The target was the HTH-type transcriptional regulator LeuO from Pseudomonas.

Target sequence: MKRNDLRSIDLNLLVVFEALIQERNVTRAASRLSMGQPAVSGALRRLRALFNDPLFKRTGREMKPTPRAISVAQTLGPALDSVCNAIANAQD

Starting minibinder: PSKYAKLFEELIEKKDKIGKEEFKKEARKLIKEFKKQEKKYEKLADKGNAKYNKLPLKEKEDIGDNLNMFVDFIYDLEVIIKELEQ

Co-folded model of the target and the binder:
């Protein structure tokens, strides 16, 4: 993937993905993000297309992340931290 | 389990037992019903719905669980259909 290809990707989806990983629940992720549940479900649909993976599978009432989702989360966490630090203009 | 979860599971169990075209036909029929249910739950959870905003957390979670269940069912069936078309 080339850097310019990122222009076609809604990077806000990555923030939703991280909330889903941490909450394992659409309703709690929606509450945490101040989004409607349909908006979070729509984001999950788009995330599945982005990563070509279901990302989460139902186990009863719980969302269990797939191995792909866990792998992405491990890389994505530090990446989002770096973006936040750059924007926050944090020094020292 | 809801009748929809049972319908989904029964179709999945038939995947390797019925012909590809028969499976795709049944899957597309079920996807149509699941999309109808998805829209129903999307309306229930609409942020402009004042009654939703006042529901107990457990009831909000039940609505979200159903919405996500239908989204998952649709995704899984569409992946299988795509695989069978190759």

All structures and outcomes described here were computed, and none was measured in the lab.

## Mutant 1: positions 47 and 72

The binder's mutations were K to I at position 47, in a loop, and D to N at position 72, in helix 4. K47 had hydrogen-bonded to the backbone of target S34 and rested on G36, while D72 formed a salt bridge with target R48.

The pair was predicted to diminish binding, so the starting design remained the current lead. No reliable pose emerged, which left the new contacts unknown. Asparagine keeps aspartate's shape without its charge, so weaker attraction to R48 was one plausible cause.

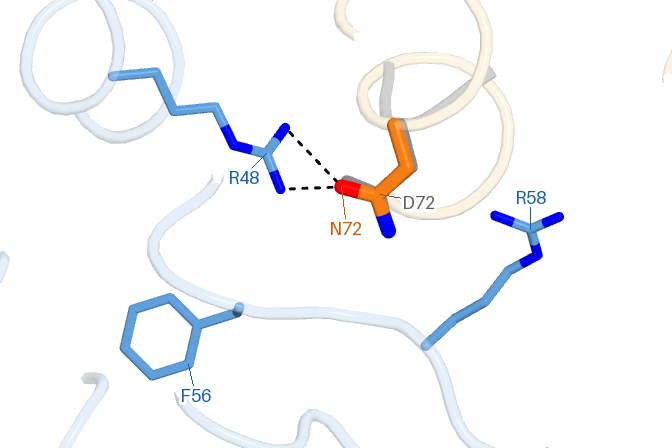
D to N at binder position 72 near target R48, F56 and R58, with the old side chain gray, the new one orange and target residues blue. These views use one predicted model apiece and draw its polar contacts as dashes; a bond that most other predictions lack is treated as absent in the text.

## Mutant 2: positions 42 and 68

This mutant combined E to W at position 42 (helix 2) with N to R at position 68 (helix 4). The original residues lay against target P38 and V26, respectively.

It came out behind the current lead in the prediction, with no dependable placement on the target. Both replacements were bulkier, and together they made the binder more positive, probably a poor match for this arginine-rich site.

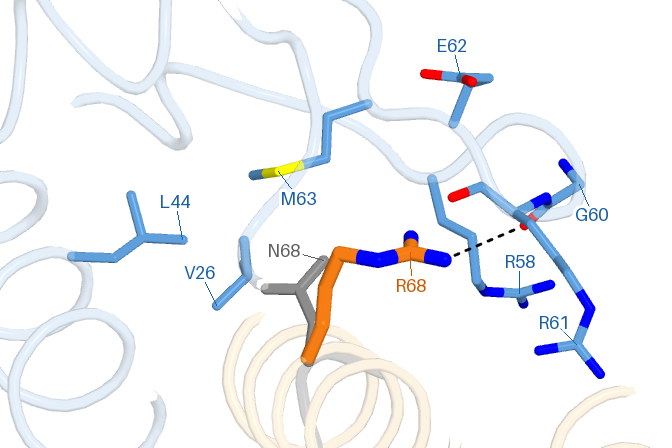
N to R at binder position 68, with target V26, L44, R58, R61 and M63.

## Mutant 3: positions 67 and 75

Helix 4 received L to R at position 67 and Y to E at position 75. L67 had packed against target P38 and S41, and Y75 against target R48 and P54.

These mutations were expected to hurt and were dropped. The docking was uncertain, but each put a charge where a largely nonpolar side chain had covered a target proline, which may have cost hydrophobic packing.

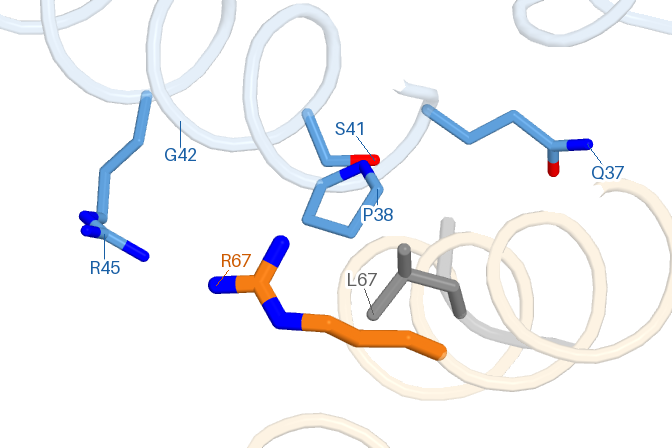
L to R at binder position 67, with target Q37, P38, S41 and R45.

## Mutant 4: positions 60 and 63

Here the mutations were K to P at position 60 and I to L at position 63, both in helix 4. K60 had a backbone hydrogen bond with target Q37, which I63 only grazed.

Binding was predicted to be impaired, and the current lead stayed. With no trustworthy complex to inspect, the proline was the likelier suspect on general grounds, since it can distort a helix and its backbone hydrogen bonds.

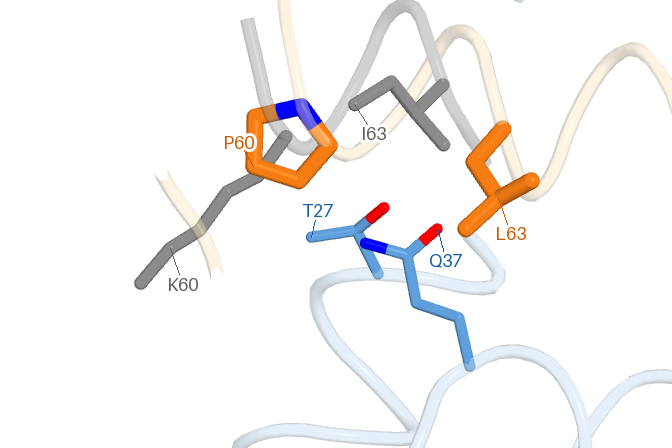
K to P at binder position 60 and I to L at position 63, beside target T27 and Q37.

## Mutant 5: positions 62 and 72

Two helix 4 aspartates changed: D to E at position 62 and D to Q at position 72. They had formed salt bridges with target R61 and R48, respectively.

The prediction put this mutant behind the current lead and gave it no clear binding mode. Position 62 kept its charge, whereas position 72 again became neutral. That fitted a need for an acid opposite R48, although the longer side chain at 62 could also have mattered.

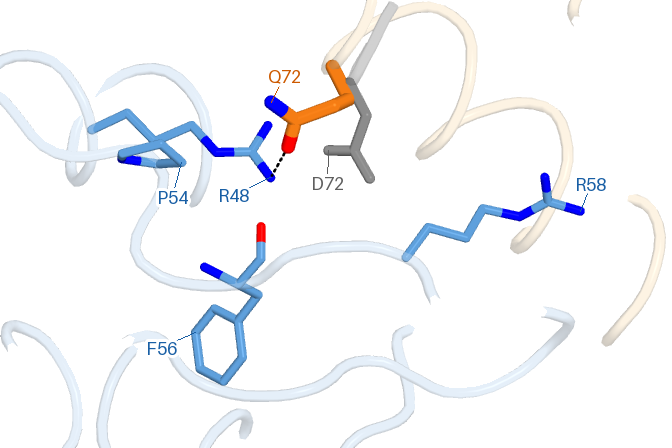
D to Q at binder position 72, with target R48, P54, F56 and R58.

## Mutant 6: positions 65 and 67

This mutant carried D to E at position 65 and L to A at position 67, in helix 4. D65 had both packed and paired its charge with target R61, and L67 had covered target P38 and S41.

The combination was predicted to diminish binding and was not kept. Its pose was unresolved. Alanine may have left a gap over P38, or glutamate may have been too long for the fit against R61.

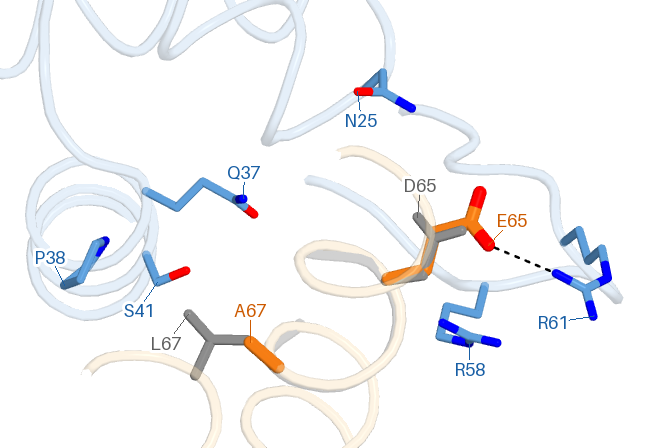
D to E at binder position 65 and L to A at position 67, among target N25, Q37, P38, S41 and R61.

## Mutant 7: positions 52 and 72

Y to E at position 52, in helix 3, was paired with D to N at position 72. Y52 had hydrogen-bonded to target Q37, and D72 was the partner of target R48.

This was expected to hurt, leaving the current lead in place. No convincing pose was found. A neutral amide at 72 had now appeared repeatedly in weaker predictions, though always with a second mutation, here one that removed a tyrosine from the interface.

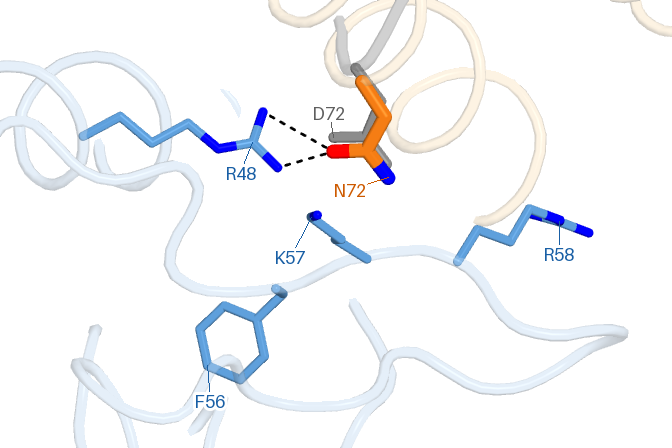
D to N at binder position 72, with target R48, F56, K57 and R58.

## Mutant 8: positions 45 and 63

The mutations were A to R at position 45 (helix 2) and I to K at position 63 (helix 4). A45 had sat against target P38, and I63 had made only glancing contact with target Q37.

The mutant came out behind the current lead in the prediction and could not be placed reliably. Arginine may have been too large for the space beside P38, and the added positive charges probably suited the basic target poorly.

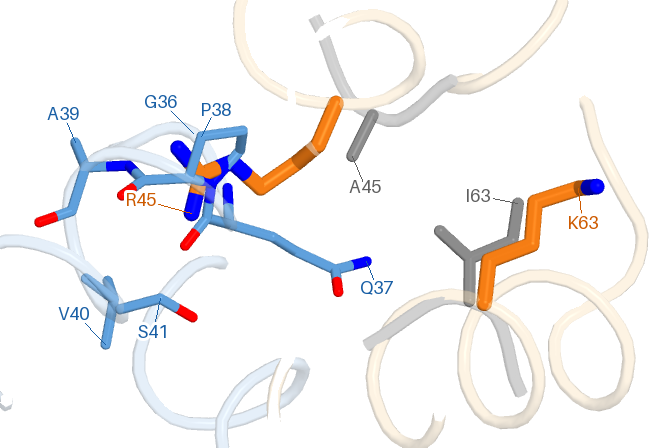
A to R at binder position 45 and I to K at position 63, laid onto the earlier design's pose near target G36, Q37, P38 and S41.

## Mutant 9: positions 72 and 75

Helix 4 took D to K at position 72 and Y to D at position 75. Both original residues had engaged target R48, D72 through a salt bridge and Y75 through packing that extended to P54.

The mutations were predicted to impair binding and were discarded. The geometry remained uncertain, but lysine would be expected to repel R48, and a short aspartate could hardly replace the surface of the tyrosine ring.

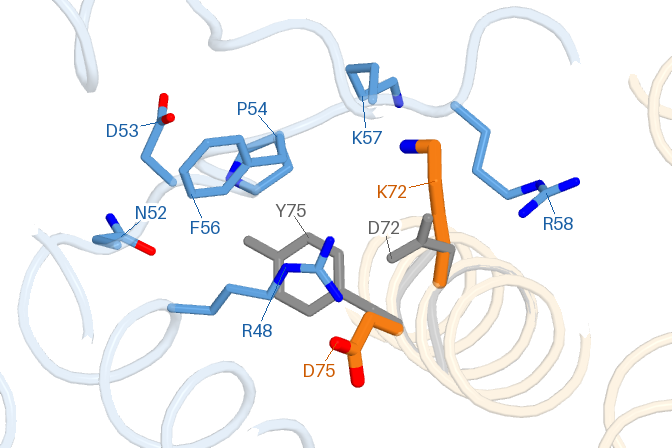
D to K at binder position 72 and Y to D at position 75, laid onto the earlier design's pose near target R48, P54, F56 and R58.

## Mutant 10: positions 38 and 67

This mutant had E to R at position 38 (helix 2) and L to F at position 67 (helix 4). E38 had formed a salt bridge with target R45, while L67 lay on target P38 and S41.

It fell behind the current lead in the prediction, without a well-defined pose. The charge reversal could have introduced repulsion from R45, and the phenylalanine's own effect could not be separated from that.

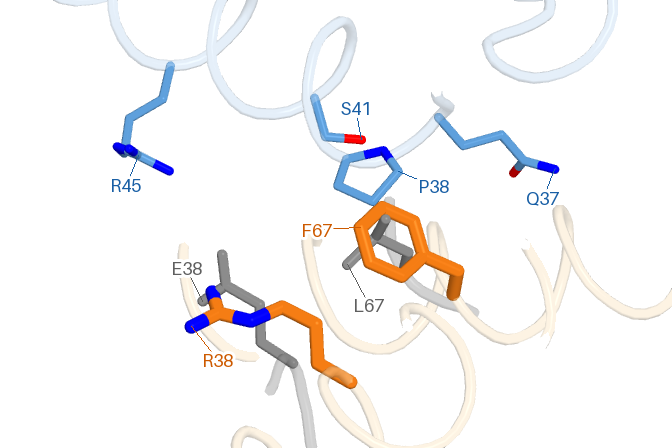
L to F at binder position 67 and E to R at position 38, with target Q37, P38, S41 and R45.

## Mutant 11: positions 67 and 72

L to F at position 67 came with D to E at position 72. On helix 4, L67 had contacted target P38 and S41, and D72 had paired with target R48.

The pair was predicted to boost binding greatly, and this mutant became the current lead. F67 packed against target Q37 and P38. E72 kept the R48 salt bridge and also reached target R58 and M63. A broader ring and a longer acid plausibly filled the interface better, though neither was tested alone.

The predicted gain came despite binder E38 losing its bridge to target R45, A45 its contact with P38, and K47 its hydrogen bond to S34. In hindsight, mutant 10 had probably not suffered simply from containing F67 or from lacking the E38 bridge.

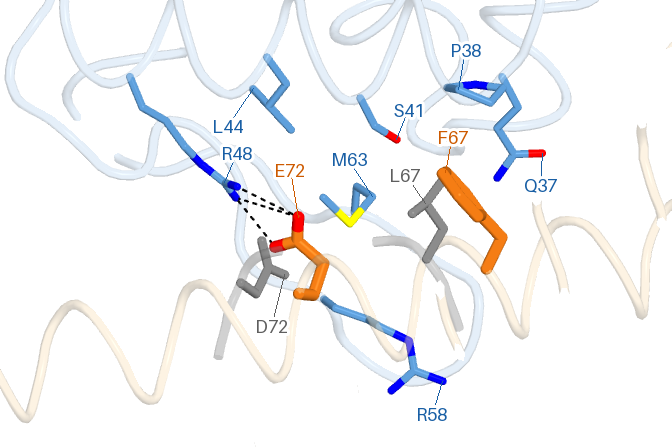
D to E at binder position 72 and L to F at position 67, with target Q37, P38, R48, R58 and M63.

## Mutant 12: positions 57 and 73

The current lead received L to E at position 57 and F to A at position 73, both in helix 4. L57 had no consistent target contact, and F73 only brushed target R58.

These mutations were expected to hurt and were not carried forward. Neither new residue contacted the target consistently, yet binder D65 lost its salt bridge with target R61. Direct contacts did not explain this; the large hydrophobic residues may have supported the binder's own fold.

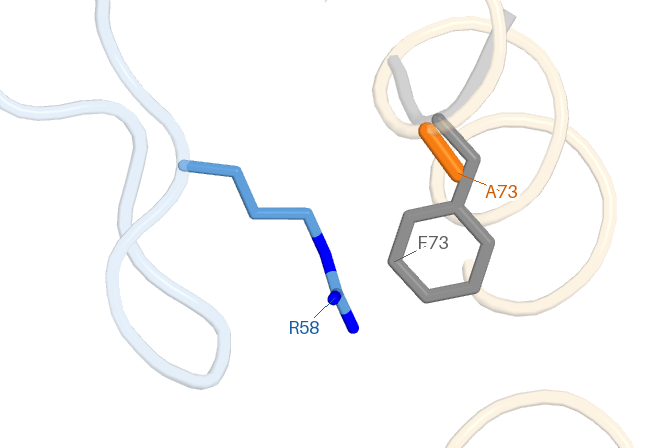
F to A at binder position 73, beside target R58.

## Mutant 13: positions 65 and 75

This mutant combined D to Y at position 65 with Y to L at position 75. Along helix 4, D65 had packed and formed a salt bridge with target R61, and Y75 had rested on target R48 and P54.

Binding was predicted to diminish sharply, so the current lead was retained. No credible pose was obtained. Tyrosine at 65 gave up the charge facing R61, while leucine at 75 lacked a flat ring to lay against R48, and either could have contributed.

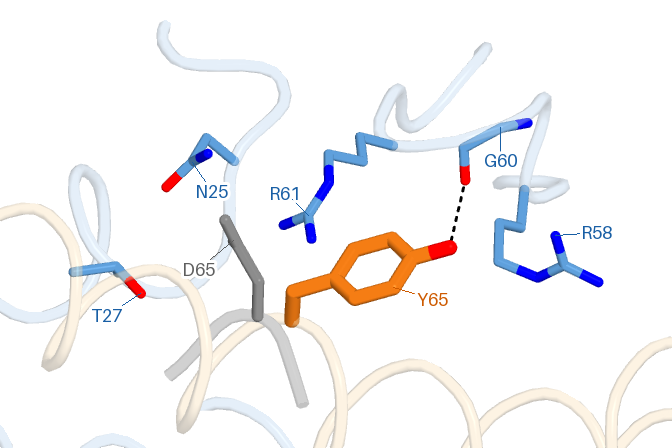
D to Y at binder position 65, with target N25, T27, R58 and R61.

## Mutant 14: positions 68 and 69

Neighbors in helix 4 changed, with N to L at position 68 and M to W at position 69. N68 had touched target V26, and M69 had lain against target R58.

The mutant came out far behind the current lead in the prediction, and its placement was unreliable. Leucine beside a valine looked reasonable chemically, but losing the polar amide, or swapping flexible methionine for a bulky ring, may have spoiled a close fit.

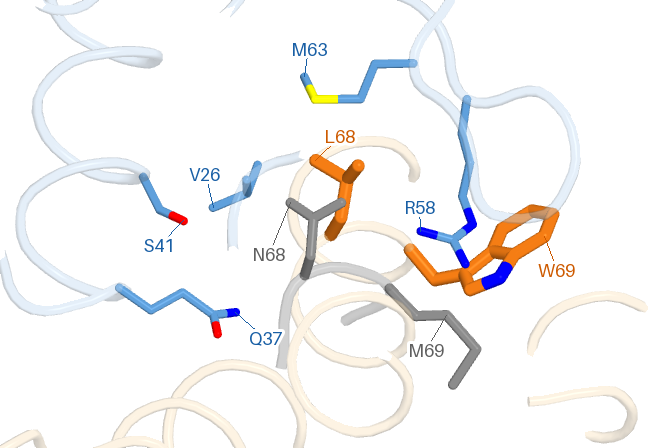
N to L at binder position 68 and M to W at position 69, among target V26, Q37, S41, R58 and M63.

## Mutant 15: positions 58 and 72

The helix 4 mutations were K to I at position 58 and E to L at position 72. K58 had sat near the like-charged target R61. E72 had bridged to target R48 and packed against R58 and M63.

This was predicted to impair binding severely and was set aside. The complex could not be modelled with confidence. Any relief of repulsion at 58 was probably outweighed by losing the acid at 72, consistent with the earlier mutants that removed that charge.

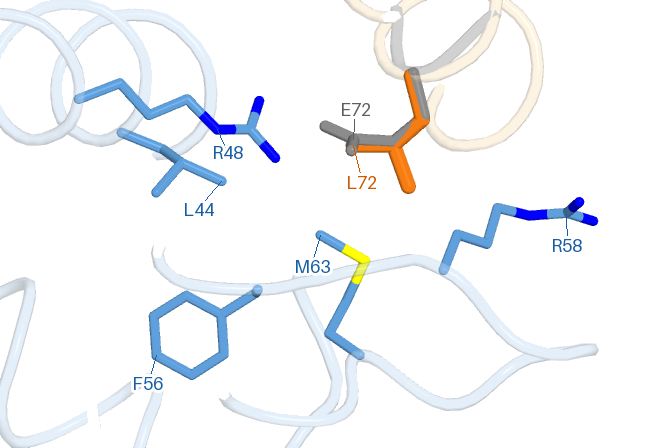
E to L at binder position 72, laid onto the earlier design's pose with target L44, R48, F56, R58 and M63.

## Mutant 16: positions 62 and 65

This mutant had D to E at position 62 and D to G at position 65. Both helix 4 aspartates had formed salt bridges with target R61, and D65 also packed against it.

The pair was expected to hurt badly, and the current lead stood. No firm pose resulted. Glycine removed a partner for R61 and tends to destabilize helices. However, glutamate at 62 had also appeared in mutant 5, so it could not be assumed harmless.

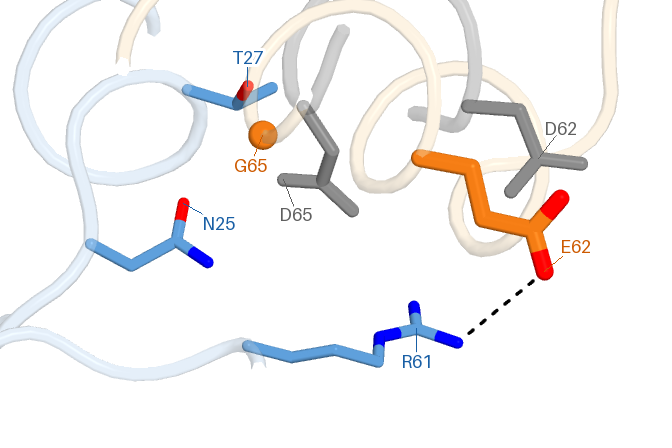
D to G at binder position 65 and D to E at position 62, with target N25, T27 and R61.

## Mutant 17: positions 45 and 83

The mutations were A to V at position 45 (helix 2) and E to K at position 83 (helix 4). Neither original residue made a lasting target contact in the current lead.

This mutant was predicted to improve binding by a wide margin and became the current lead. V45 packed against target P38, while K83 had no regular target contact. Elsewhere, binder K47 regained its hydrogen bond to the backbone of target S34, and binder E61 packed on target T27 and formed a salt bridge with R28. Valine may have closed a small gap without arginine's bulk or charge, although an indirect contribution from K83 could not be excluded.

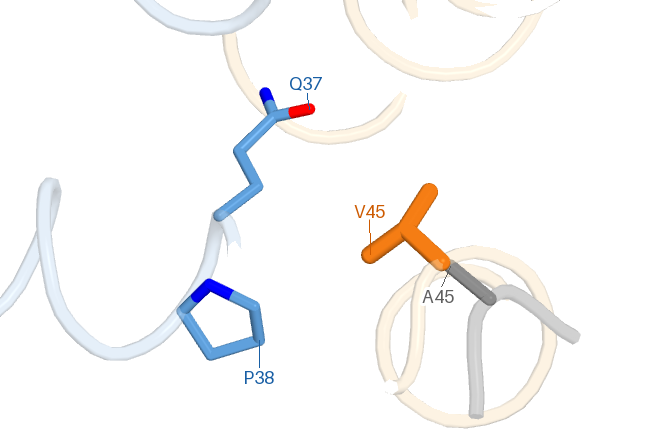
A to V at binder position 45, beside target Q37 and P38.

## The final design

Mutant 17 was the best overall and came out far ahead of the start in the prediction, with a confidently modelled interface. It carried A to V at position 45, L to F at position 67, D to E at position 72 and E to K at position 83.

Final sequence: PSKYAKLFEELIEKKDKIGKEEFKKEARKLIKEFKKQEKKYEKLVDKGNAKYNKLPLKEKEDIGDNFNMFVEFIYDLEVIIKKLEQ

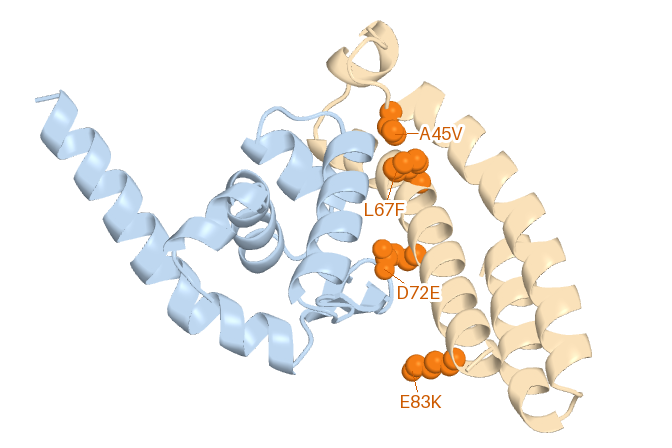
The whole final complex, with the target pale blue, the binder pale orange and side chains that differ from the start as orange spheres.

## What the target wanted from a binder

The predictions favored acids along helix 4 facing the target's arginines. In the final model, binder E61 paired with target R28, D62 and D65 with R61, E72 with R48, and E78 with R45. Length seemed to matter too: the best design had glutamate at 72, which also reached target R58 and M63, but kept aspartate at 62 and 65, with D65 hydrogen-bonding to target N25.

They also favored nonpolar cover over target P38, supplied by a small branched residue at binder position 45 and an aromatic ring at 67, with E42 alongside. Binder N68 on target V26, M69 on R58, and Y75 on R48 and P54 completed the packing. Hydrogen bonds joined binder K47 to the backbone of target S34, and the backbone at binder G64 to target Q37.

The predictions disfavored mutants that removed the charge at binder position 65 or 72, put arginine at 38, 45, 67 or 68, replaced Y75, introduced proline or glycine into helix 4, or stripped out L57 and F73. Because every mutant carried two mutations, these preferences were inferred from pairs, and none was established for a single residue.